# Reading a LysM Surface: A Three-Helix Minibinder and Its Mutants

A lone tryptophan, the only one in the target chain, gives this binding site its landmark. Around it lie serines, a lysine and an aspartate. Further along, loops offer a second acidic patch and a run of nonpolar residues. The target is a LysM domain-containing protein from Pseudonocardiaceae; LysM domains are best known for binding glycans such as peptidoglycan and chitin. The binder is an 83-residue minibinder of three helices.

All structures and binding outcomes here are computed estimates, and only experiments could confirm them.

Target sequence: RQAPPAPAQQSAPVQQQQQQRSAPVQQQAAPAPVVVALPSSNPAGDYEIKAGDSLSKIADELKVEGGWAKLHELNKDFIPNADLIMPGMKIATK

Starting design: SYEERQARDLEQILGQMLAAGASEEELVDYAAYAFQNLADNQLDSYRRRNGGDPRARRRLRRRIRRIRRARRRALRRVLRRLR

Structure prediction before any mutation:
Amino acid sequence: RQAPPAPAQQSAPVQQQQQQRSAPVQQQAAPAPVVVALPSSNPAGDYEIKAGDSLSKIADELKVEGGWAKLHELNKDFIPNADLIMPGMKIATK
Amino acid sequence: SYEERQARDLEQILGQMLAAGASEEELVDYAAYAFQNLADNQLDSYRRRNGGDPRARRRLRRRIRRIRRARRRALRRVLRRLR
Repeated sequence: RQAPPAPAQQSAPVQQQQQQRSAPVQQQAAPAPVVVALPSSNPAGDYEIKAGDSLSKIADELKVEGGWAKLHELNKDFIPNADLIMPGMKIATK
Repeated sequence: SYEERQARDLEQILGQMLAAGASEEELVDYAAYAFQNLADNQLDSYRRRNGGDPRARRRLRRRIRRIRRARRRALRRVLRRLR
């Protein structure tokens, strides 16, 4: 099954496709989360997760009152599982 | 159950990583990272409660071991598809 790239090209003018400017950058901001447990960046995020971070380490470093549980609560809609985070994601710390 | 959810959640992420071309090493590394995060978070909670309660510590260790086992099985299922 050849990579099913975003099915985004049914009706567009096809000549200018090299102008990836019309590109998928702006309009398809509505991703389709097919699975339920995937973590995502919080739009209100003010901290970017780095390699090796855990929520408890981040809470310790930033002196978050309540520790990792508070961080998880603040991001519960975006991080369903506190252990399953990804470097590069953004989280709210307050 | 909580343990089943923990394994299912990891399996879904690993499956997406596999579909994106992740190597066996990358899948194993993420599973290890996820386990380290579980341990960090749970130990932090135990320390914050100032817990000297050995029953609470034993319950915590058993829960962590059950989740690790379930997650290991999930990792193995994904790795079999790689081969």

In the starting model, helix 2 of the binder did most of the work. Its Asn41 and Asp44 met target Trp68, and its Tyr33 lay against the loop around target Gly52 and Asp53. Helix 1 added Ile13 against target Leu38, Pro39 and Leu84. From helix 3, Arg71 formed a salt bridge with target Asp83. This was the first working design. Each mutant below was compared with the working design of its moment.

## 1. Mutant D44G

Mutation D44G, on helix 2: predicted binding was about unchanged relative to the working design, which stayed as it was. Asp44 had packed on target Ser56 and Trp68, with its negative charge uncomfortably close to that of target Asp60. Gly44 had no side chain to make any of these contacts. Losing the packing and losing the repulsion may roughly have cancelled out.

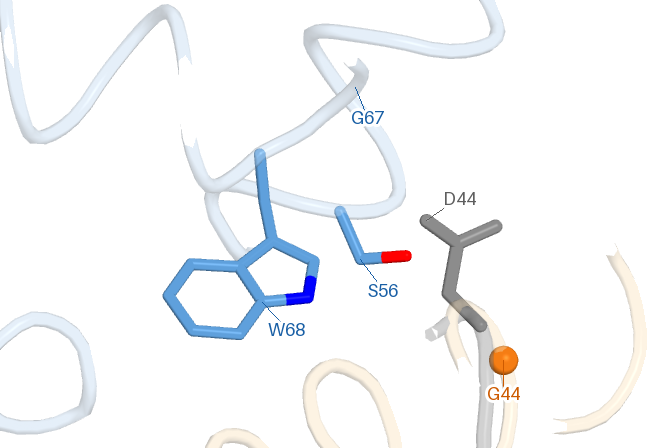
Close-up of D44G near target Ser56, Gly67 and Trp68, with the old side chain in gray, the new one in orange and the target's residues in blue. These views use one predicted model apiece and draw its polar contacts as dashes; a bond that most other predictions lack is treated as absent in the text.

## 2. Mutant L38V

The binder carrying L38V, also on helix 2, was predicted to underperform the working design, so Leu38 was kept. Leu38 had packed on target Asp83, and the shorter Val38 did the same. Elsewhere, binder Asp40 gained a salt bridge with target Lys57, while Arg71 lost its own with Asp83. The missing salt bridge may have contributed, but the contacts at position 38 itself do not explain the result.

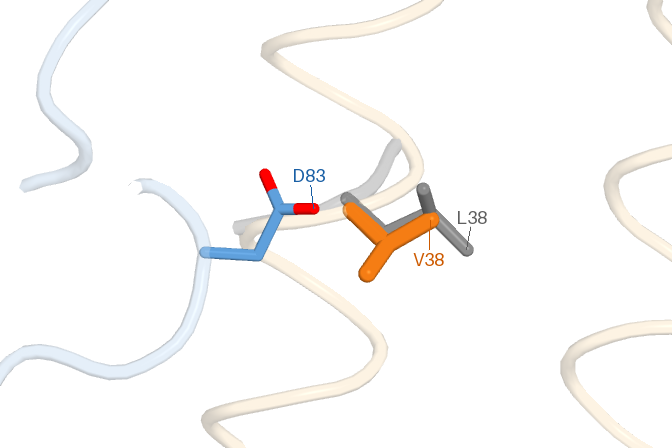
Close-up of L38V beside target Asp83, with the old binder laid onto the new pose.

## 3. Mutant N41E

The likely effect of N41E was weaker binding, by the same predictions, and the working design did not change. Asn41, near the middle of the helix 2 contact surface, had used its side chain to hydrogen-bond with target Ser56, including its backbone, and with target Asp83. Glu41 lost all of these. It still packed on Trp68, and its backbone hydrogen bond to that residue survived. The new carboxylate, however, sat close to Asp83, and repulsion between the two negative charges probably added to the loss.

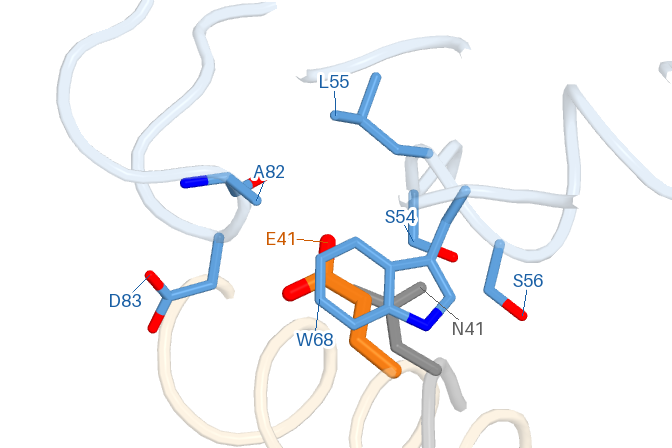
Close-up of N41E among target Ser54, Leu55, Ser56, Trp68, Ala82 and Asp83.

## 4. Mutant Y33Q

As a result of Y33Q, predicted affinity toward the target was lost, and Tyr33 was retained. This helix 2 tyrosine had packed on target Gly52, Asp53, Ile85 and Pro87, and its side chain had hydrogen-bonded to the backbone of Asp53. Gln33 kept only Gly52, through packing and a hydrogen bond to its backbone. A smaller, polar side chain probably could not replace the broad aromatic surface next to Ile85 and Pro87.

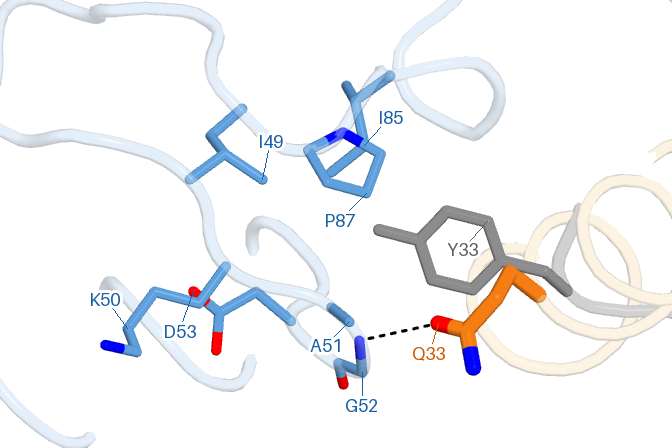
Close-up of Y33Q near target Ile49, Lys50, Ala51, Gly52, Asp53, Ile85 and Pro87.

## 5. Mutant L10F

L10F, compared with the working design, was predicted to reduce affinity for the target, and it was not carried forward. Leu10, on helix 1, had made only slight contact with target Leu84, whereas Phe10 packed firmly against it. That local gain came with rearrangement: Asn41 and Arg71 of the binder both lost their bonds to target Asp83, although Tyr2 gained one. The bulkier ring may have disturbed its neighbors more than it helped.

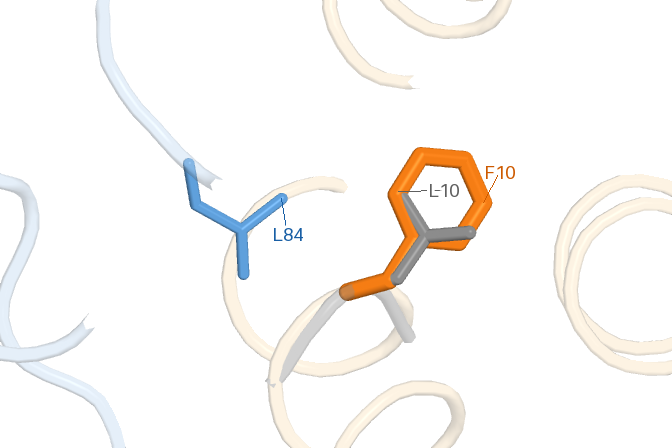
Close-up of L10F against target Leu84.

## 6. Mutant I13V, S45D, I67V

Mutant I13V, S45D, I67V; target binding was predicted to be enhanced, and all three mutations entered the working design. On helix 1, Val13 kept its packing on target Leu38 but gave up Pro39 and Leu84. On helix 2, Ser45 had hydrogen-bonded to target Trp68, while Asp45 packed on it instead. Position 67, on helix 3, had no lasting contact with the target before or after. Binder Asp40 also gained a salt bridge with target Lys57. Because the three changes came together, the improvement cannot be assigned to any one of them.

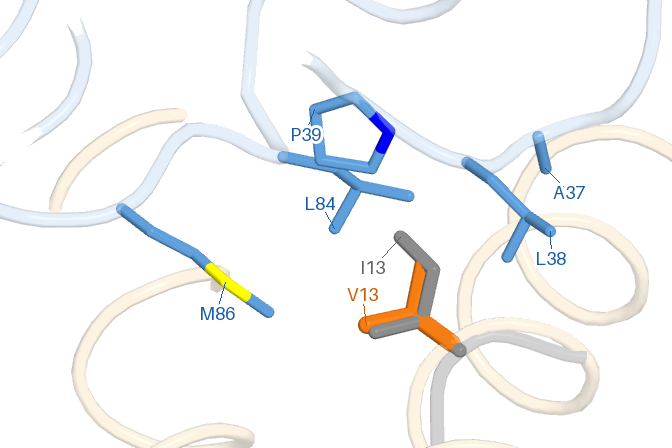
Close-up of I13V near target Ala37, Leu38, Pro39, Leu84 and Met86, with the old binder laid onto the new pose.

## 7. Mutant L10P

Mutation L10P, on helix 1: predicted binding was greatly weakened relative to the working design, which kept Leu10. The leucine had only grazed target Leu84, so little direct contact was at stake. With Pro10, the model gave no reliable placement of the binder on the target. Proline fits poorly within a helix, and damage to helix 1 is the likely reason.

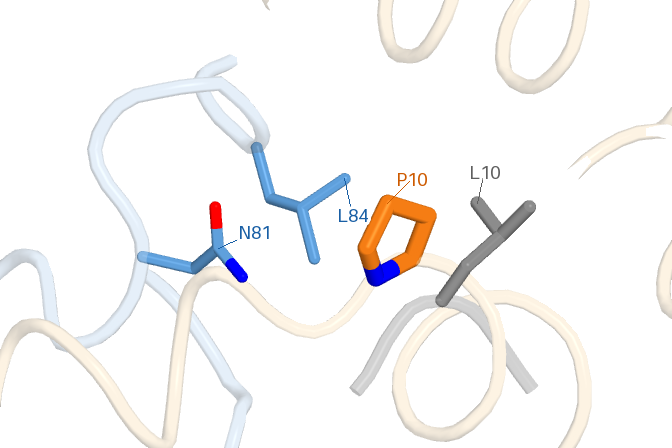
Close-up of L10P near target Asn81 and Leu84, with the variant laid onto the earlier design's pose.

## 8. Mutant A34L

The binder carrying A34L, on helix 2, was predicted to fall far short of the working design, so the alanine stayed. Ala34 had lightly touched target Asp83 and Leu84. Leu34 packed on Leu84, but binder Met17 lost its packing on target Met86. The larger side chain probably crowded a closely fitted part of the interface.

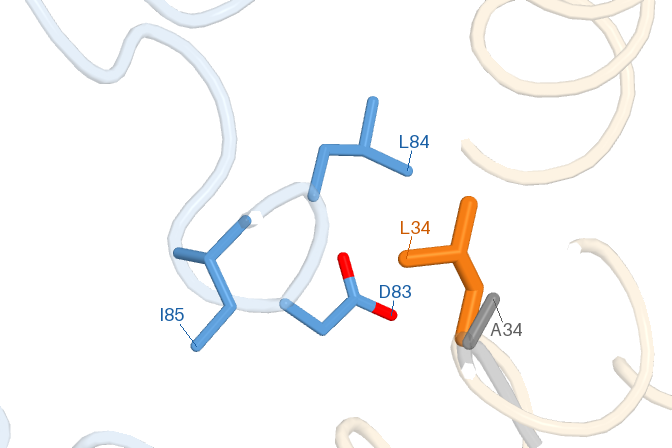
Close-up of A34L near target Asp83, Leu84 and Ile85.

## 9. Mutant R5F, Y33L, L38S

The likely effect of R5F, Y33L and L38S together was much weaker predicted binding, and none was adopted. Position 5, on helix 1, had no lasting target contact with either residue. Leu33 still packed on target Ile85 and Pro87, and added Met86, but lost Gly52 and the hydrogen bond to the backbone of Asp53. Ser38 gained a hydrogen bond to target Asp83. Away from the mutations, binder Gln6 and Tyr30 lost their hydrogen bonds to Asn81 and to the backbone of Ile85. The losses fit the decline, but the shares of the three mutations cannot be separated.

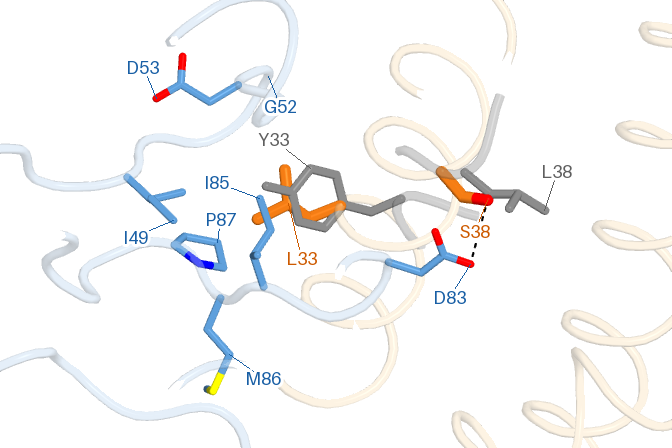
Close-up of Y33L and L38S near target Ile49, Gly52, Asp53, Asp83, Ile85, Met86 and Pro87.

## 10. Mutant Y33I

As a result of Y33I, affinity toward the target was predicted to be lost, and Tyr33 again remained. In the working design it packed on target Gly52, Ile85 and Pro87 and hydrogen-bonded to the backbone of Asp53. Ile33 held none of these contacts. Binder Asn41 gained a hydrogen bond to the backbone of Ala82, which evidently did not compensate. Isoleucine is nonpolar, but it lacks both the ring and the hydroxyl of tyrosine, a likely reason for the loss.

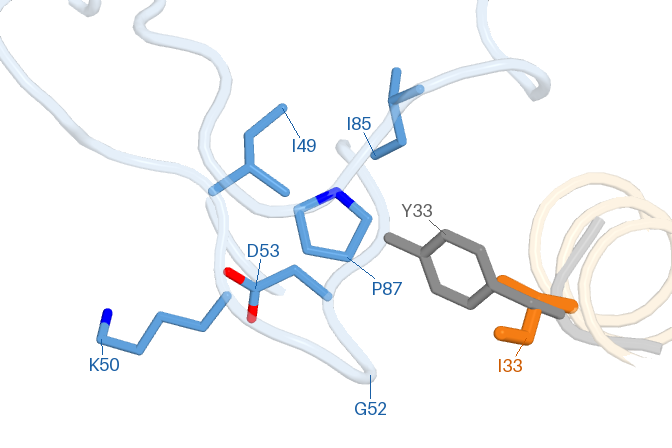
Close-up of Y33I near target Ile49, Lys50, Gly52, Asp53, Ile85 and Pro87.

## 11. Mutant A20L

A20L, compared with the working design, was predicted roughly to preserve affinity for the target, and the alanine was kept. Position 20, on helix 1, made no lasting contact with the target as alanine or as leucine. With no contact lost or gained, a neutral result is unsurprising.

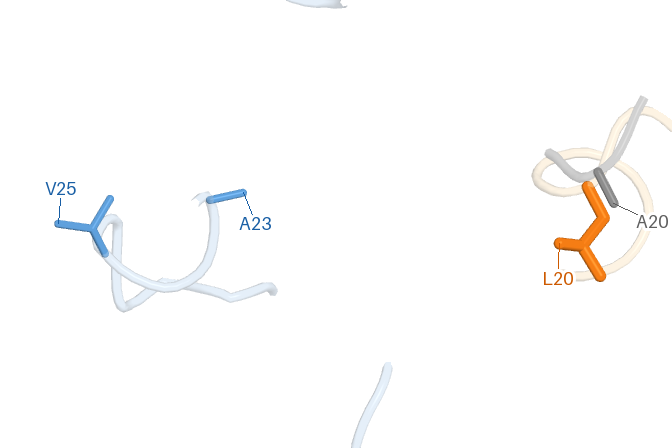
Close-up of A20L, with target Ala23 and Val25 drawn.

## 12. Mutant L38V

Mutant L38V, now tried alongside Val13, Asp45 and Val67; target binding was predicted to be enhanced, and Val38 joined the working design. As before, both side chains packed on target Asp83. Binder Asn41 gained a hydrogen bond to the backbone of Ala82, while Asn37 lost one to the backbone of Asp83 and Arg71 lost its salt bridge with Asp83. The same mutation had been unfavorable in the starting design, so its effect appears to depend on its surroundings. The contacts do not show how.

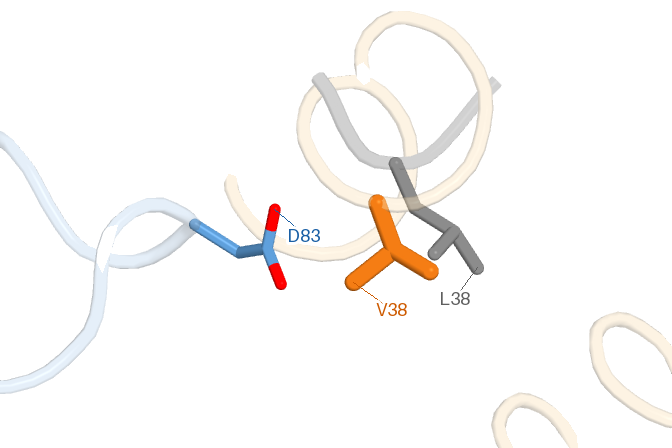
Close-up of L38V beside target Asp83.

## 13. Mutant R71F

Mutation R71F, on helix 3: predicted binding was improved relative to the working design, and Phe71 was carried forward. By this stage Arg71 only skimmed target Asn81, Asp83 and Leu84, its salt bridge already gone. Phe71 made no lasting target contact at all. Binder Asp45 gained a hydrogen bond to Trp68, while Tyr30 lost packing on Leu84 and Asn41 lost its bond to the backbone of Ala82. These mixed changes leave the improvement largely unexplained.

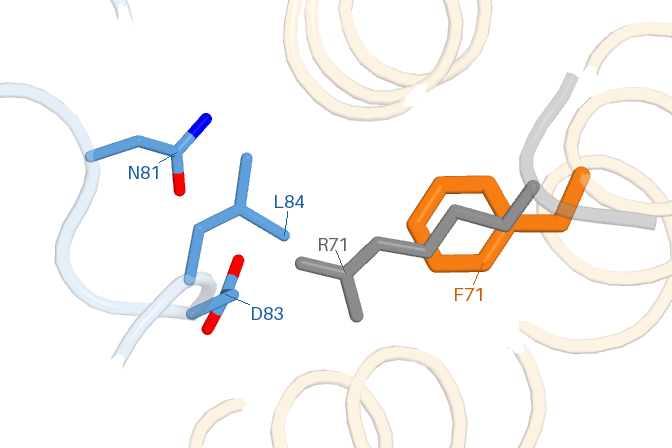
Close-up of R71F near target Asn81, Asp83 and Leu84.

## 14. Mutant L10Q

The binder carrying L10Q, on helix 1, was predicted to bind far less well than the working design, and Leu10 was kept. Both side chains just reached target Leu84. Tyr30 and Asn37 of the binder even gained contacts, with Leu84 and with the backbone of Asp83. The target contacts therefore do not account for the drop, though a polar group may suit this position poorly.

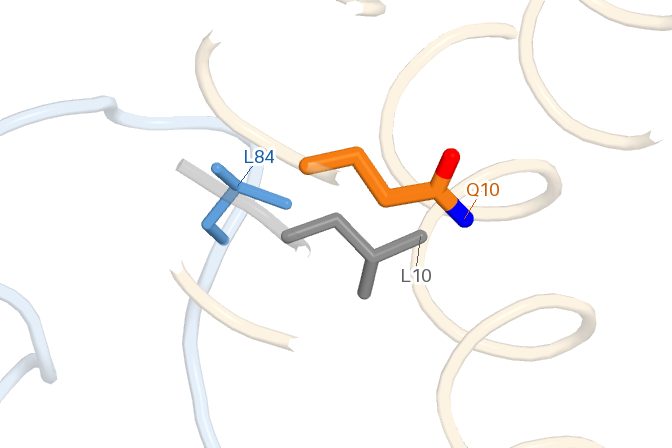
Close-up of L10Q near target Leu84.

## 15. Mutant E3P, D9E, Q16A

The likely effect of E3P, D9E and Q16A, all on helix 1, was predicted binding neither clearly stronger nor weaker, and the working design stood. Position 3 touched nothing lasting on the target in either form. Glu9 kept the hydrogen bond that Asp9 had made to target Asn81, but packed on Val36 instead of Ala37 and Asn81. Ala16 still packed on Leu38 and added target Gln10. The binder's pose shifted somewhat, and retaining the acid at position 9 may have helped preserve binding.

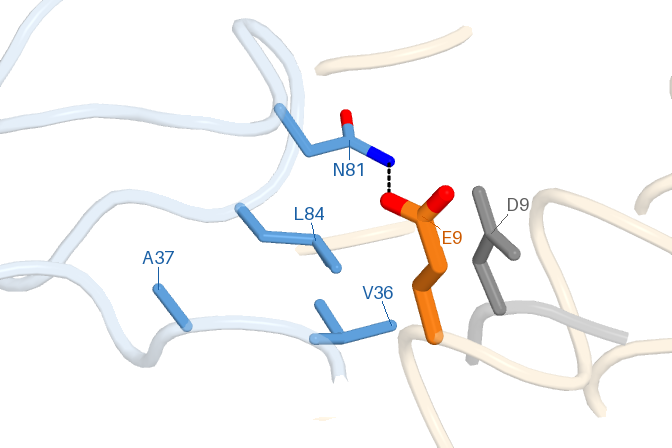
Close-up of D9E near target Val36, Ala37, Asn81 and Leu84.

## 16. Mutant Q12V

As a result of Q12V, predicted affinity toward the target was neither clearly gained nor lost, and Gln12 was kept. On helix 1, both the glutamine and the valine packed on target Ala37. That small nonpolar neighbor probably made few demands that either side chain could not meet.

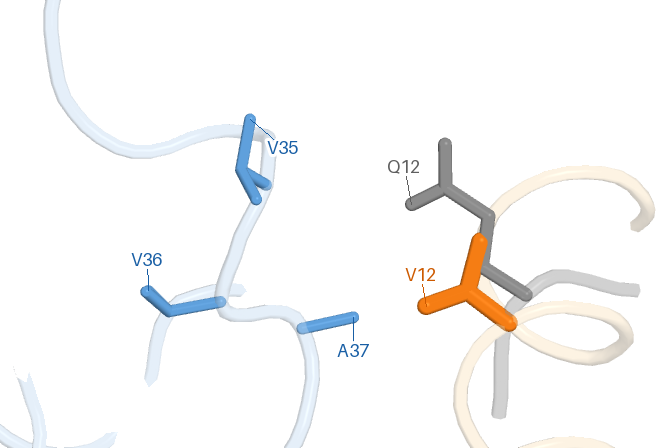
Close-up of Q12V near target Val35, Val36 and Ala37.

## 17. Mutant D9Y, L10Y, A34V

D9Y, L10Y and A34V, compared with the working design, were together predicted to reduce affinity for the target severely, and none was retained. Tyr9 packed on target Val36, Pro80, Asn81 and Leu84, and Tyr10 packed on Leu84 and bonded to Asp83. Val34 packed on Asp83 and Leu84. Yet Tyr2 and Gln6 of the binder lost their hydrogen bonds to Asp83. More contact did not mean better predicted binding; added bulk may have strained the fit, but the three effects cannot be separated.

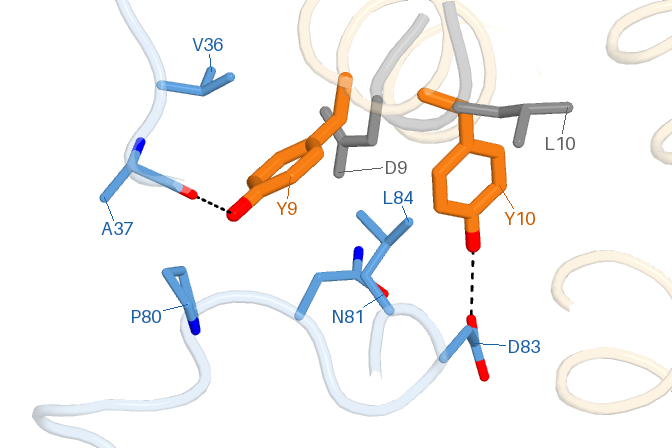
Close-up of D9Y and L10Y near target Val36, Ala37, Pro80, Asn81, Asp83 and Leu84.

## The final design

The best design overall was the one reached with R71F. It differed from the start by I13V, L38V, S45D, I67V and R71F, and its predicted binding was far better.

Final design: SYEERQARDLEQVLGQMLAAGASEEELVDYAAYAFQNVADNQLDDYRRRNGGDPRARRRLRRRIRRVRRAFRRALRRVLRRLR

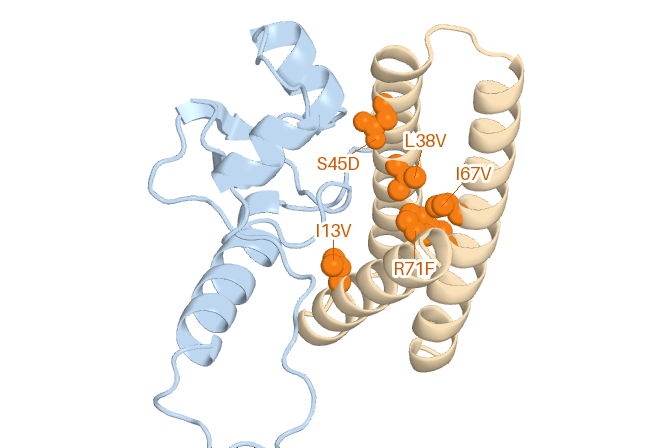
The whole final complex, with the target in pale blue, the binder in pale orange and the side chains that differ from the start as orange spheres.

## What this target wants from a binder

The predictions favored a binder whose helix 2 spans the site from the Gly52 loop to Trp68. At position 33 they favored tyrosine, which combines an aromatic face for Ile85 and Pro87 with a hydrogen bond to the backbone of Asp53. Glutamine and isoleucine each fared worse there, and leucine was part of a failed combination. At position 41 they favored asparagine, a compact, neutral partner for Ser56 and Asp83; glutamate brought unwelcome charge. Near Trp68, aspartate at 45 belonged to a successful trio, though its own share is unknown.

Helix 1 needed restraint. Leucine at position 10 outperformed phenylalanine, proline and glutamine, despite its modest contact. On helix 2, position 34 favored alanine: leucine was costly alone, and valine appeared in a losing combination. Positions 12, 20 and 44 tolerated the single changes tried. Valine at 38 helped only in the later background, so it is best judged in context.

The predictions therefore advise against extra bulk at tight positions, proline within helix 1, and new negative charge beside Asp83. They also caution against counting contacts as proof of progress: several mutants gained them and still lost ground, while R71F improved the prediction without touching the target.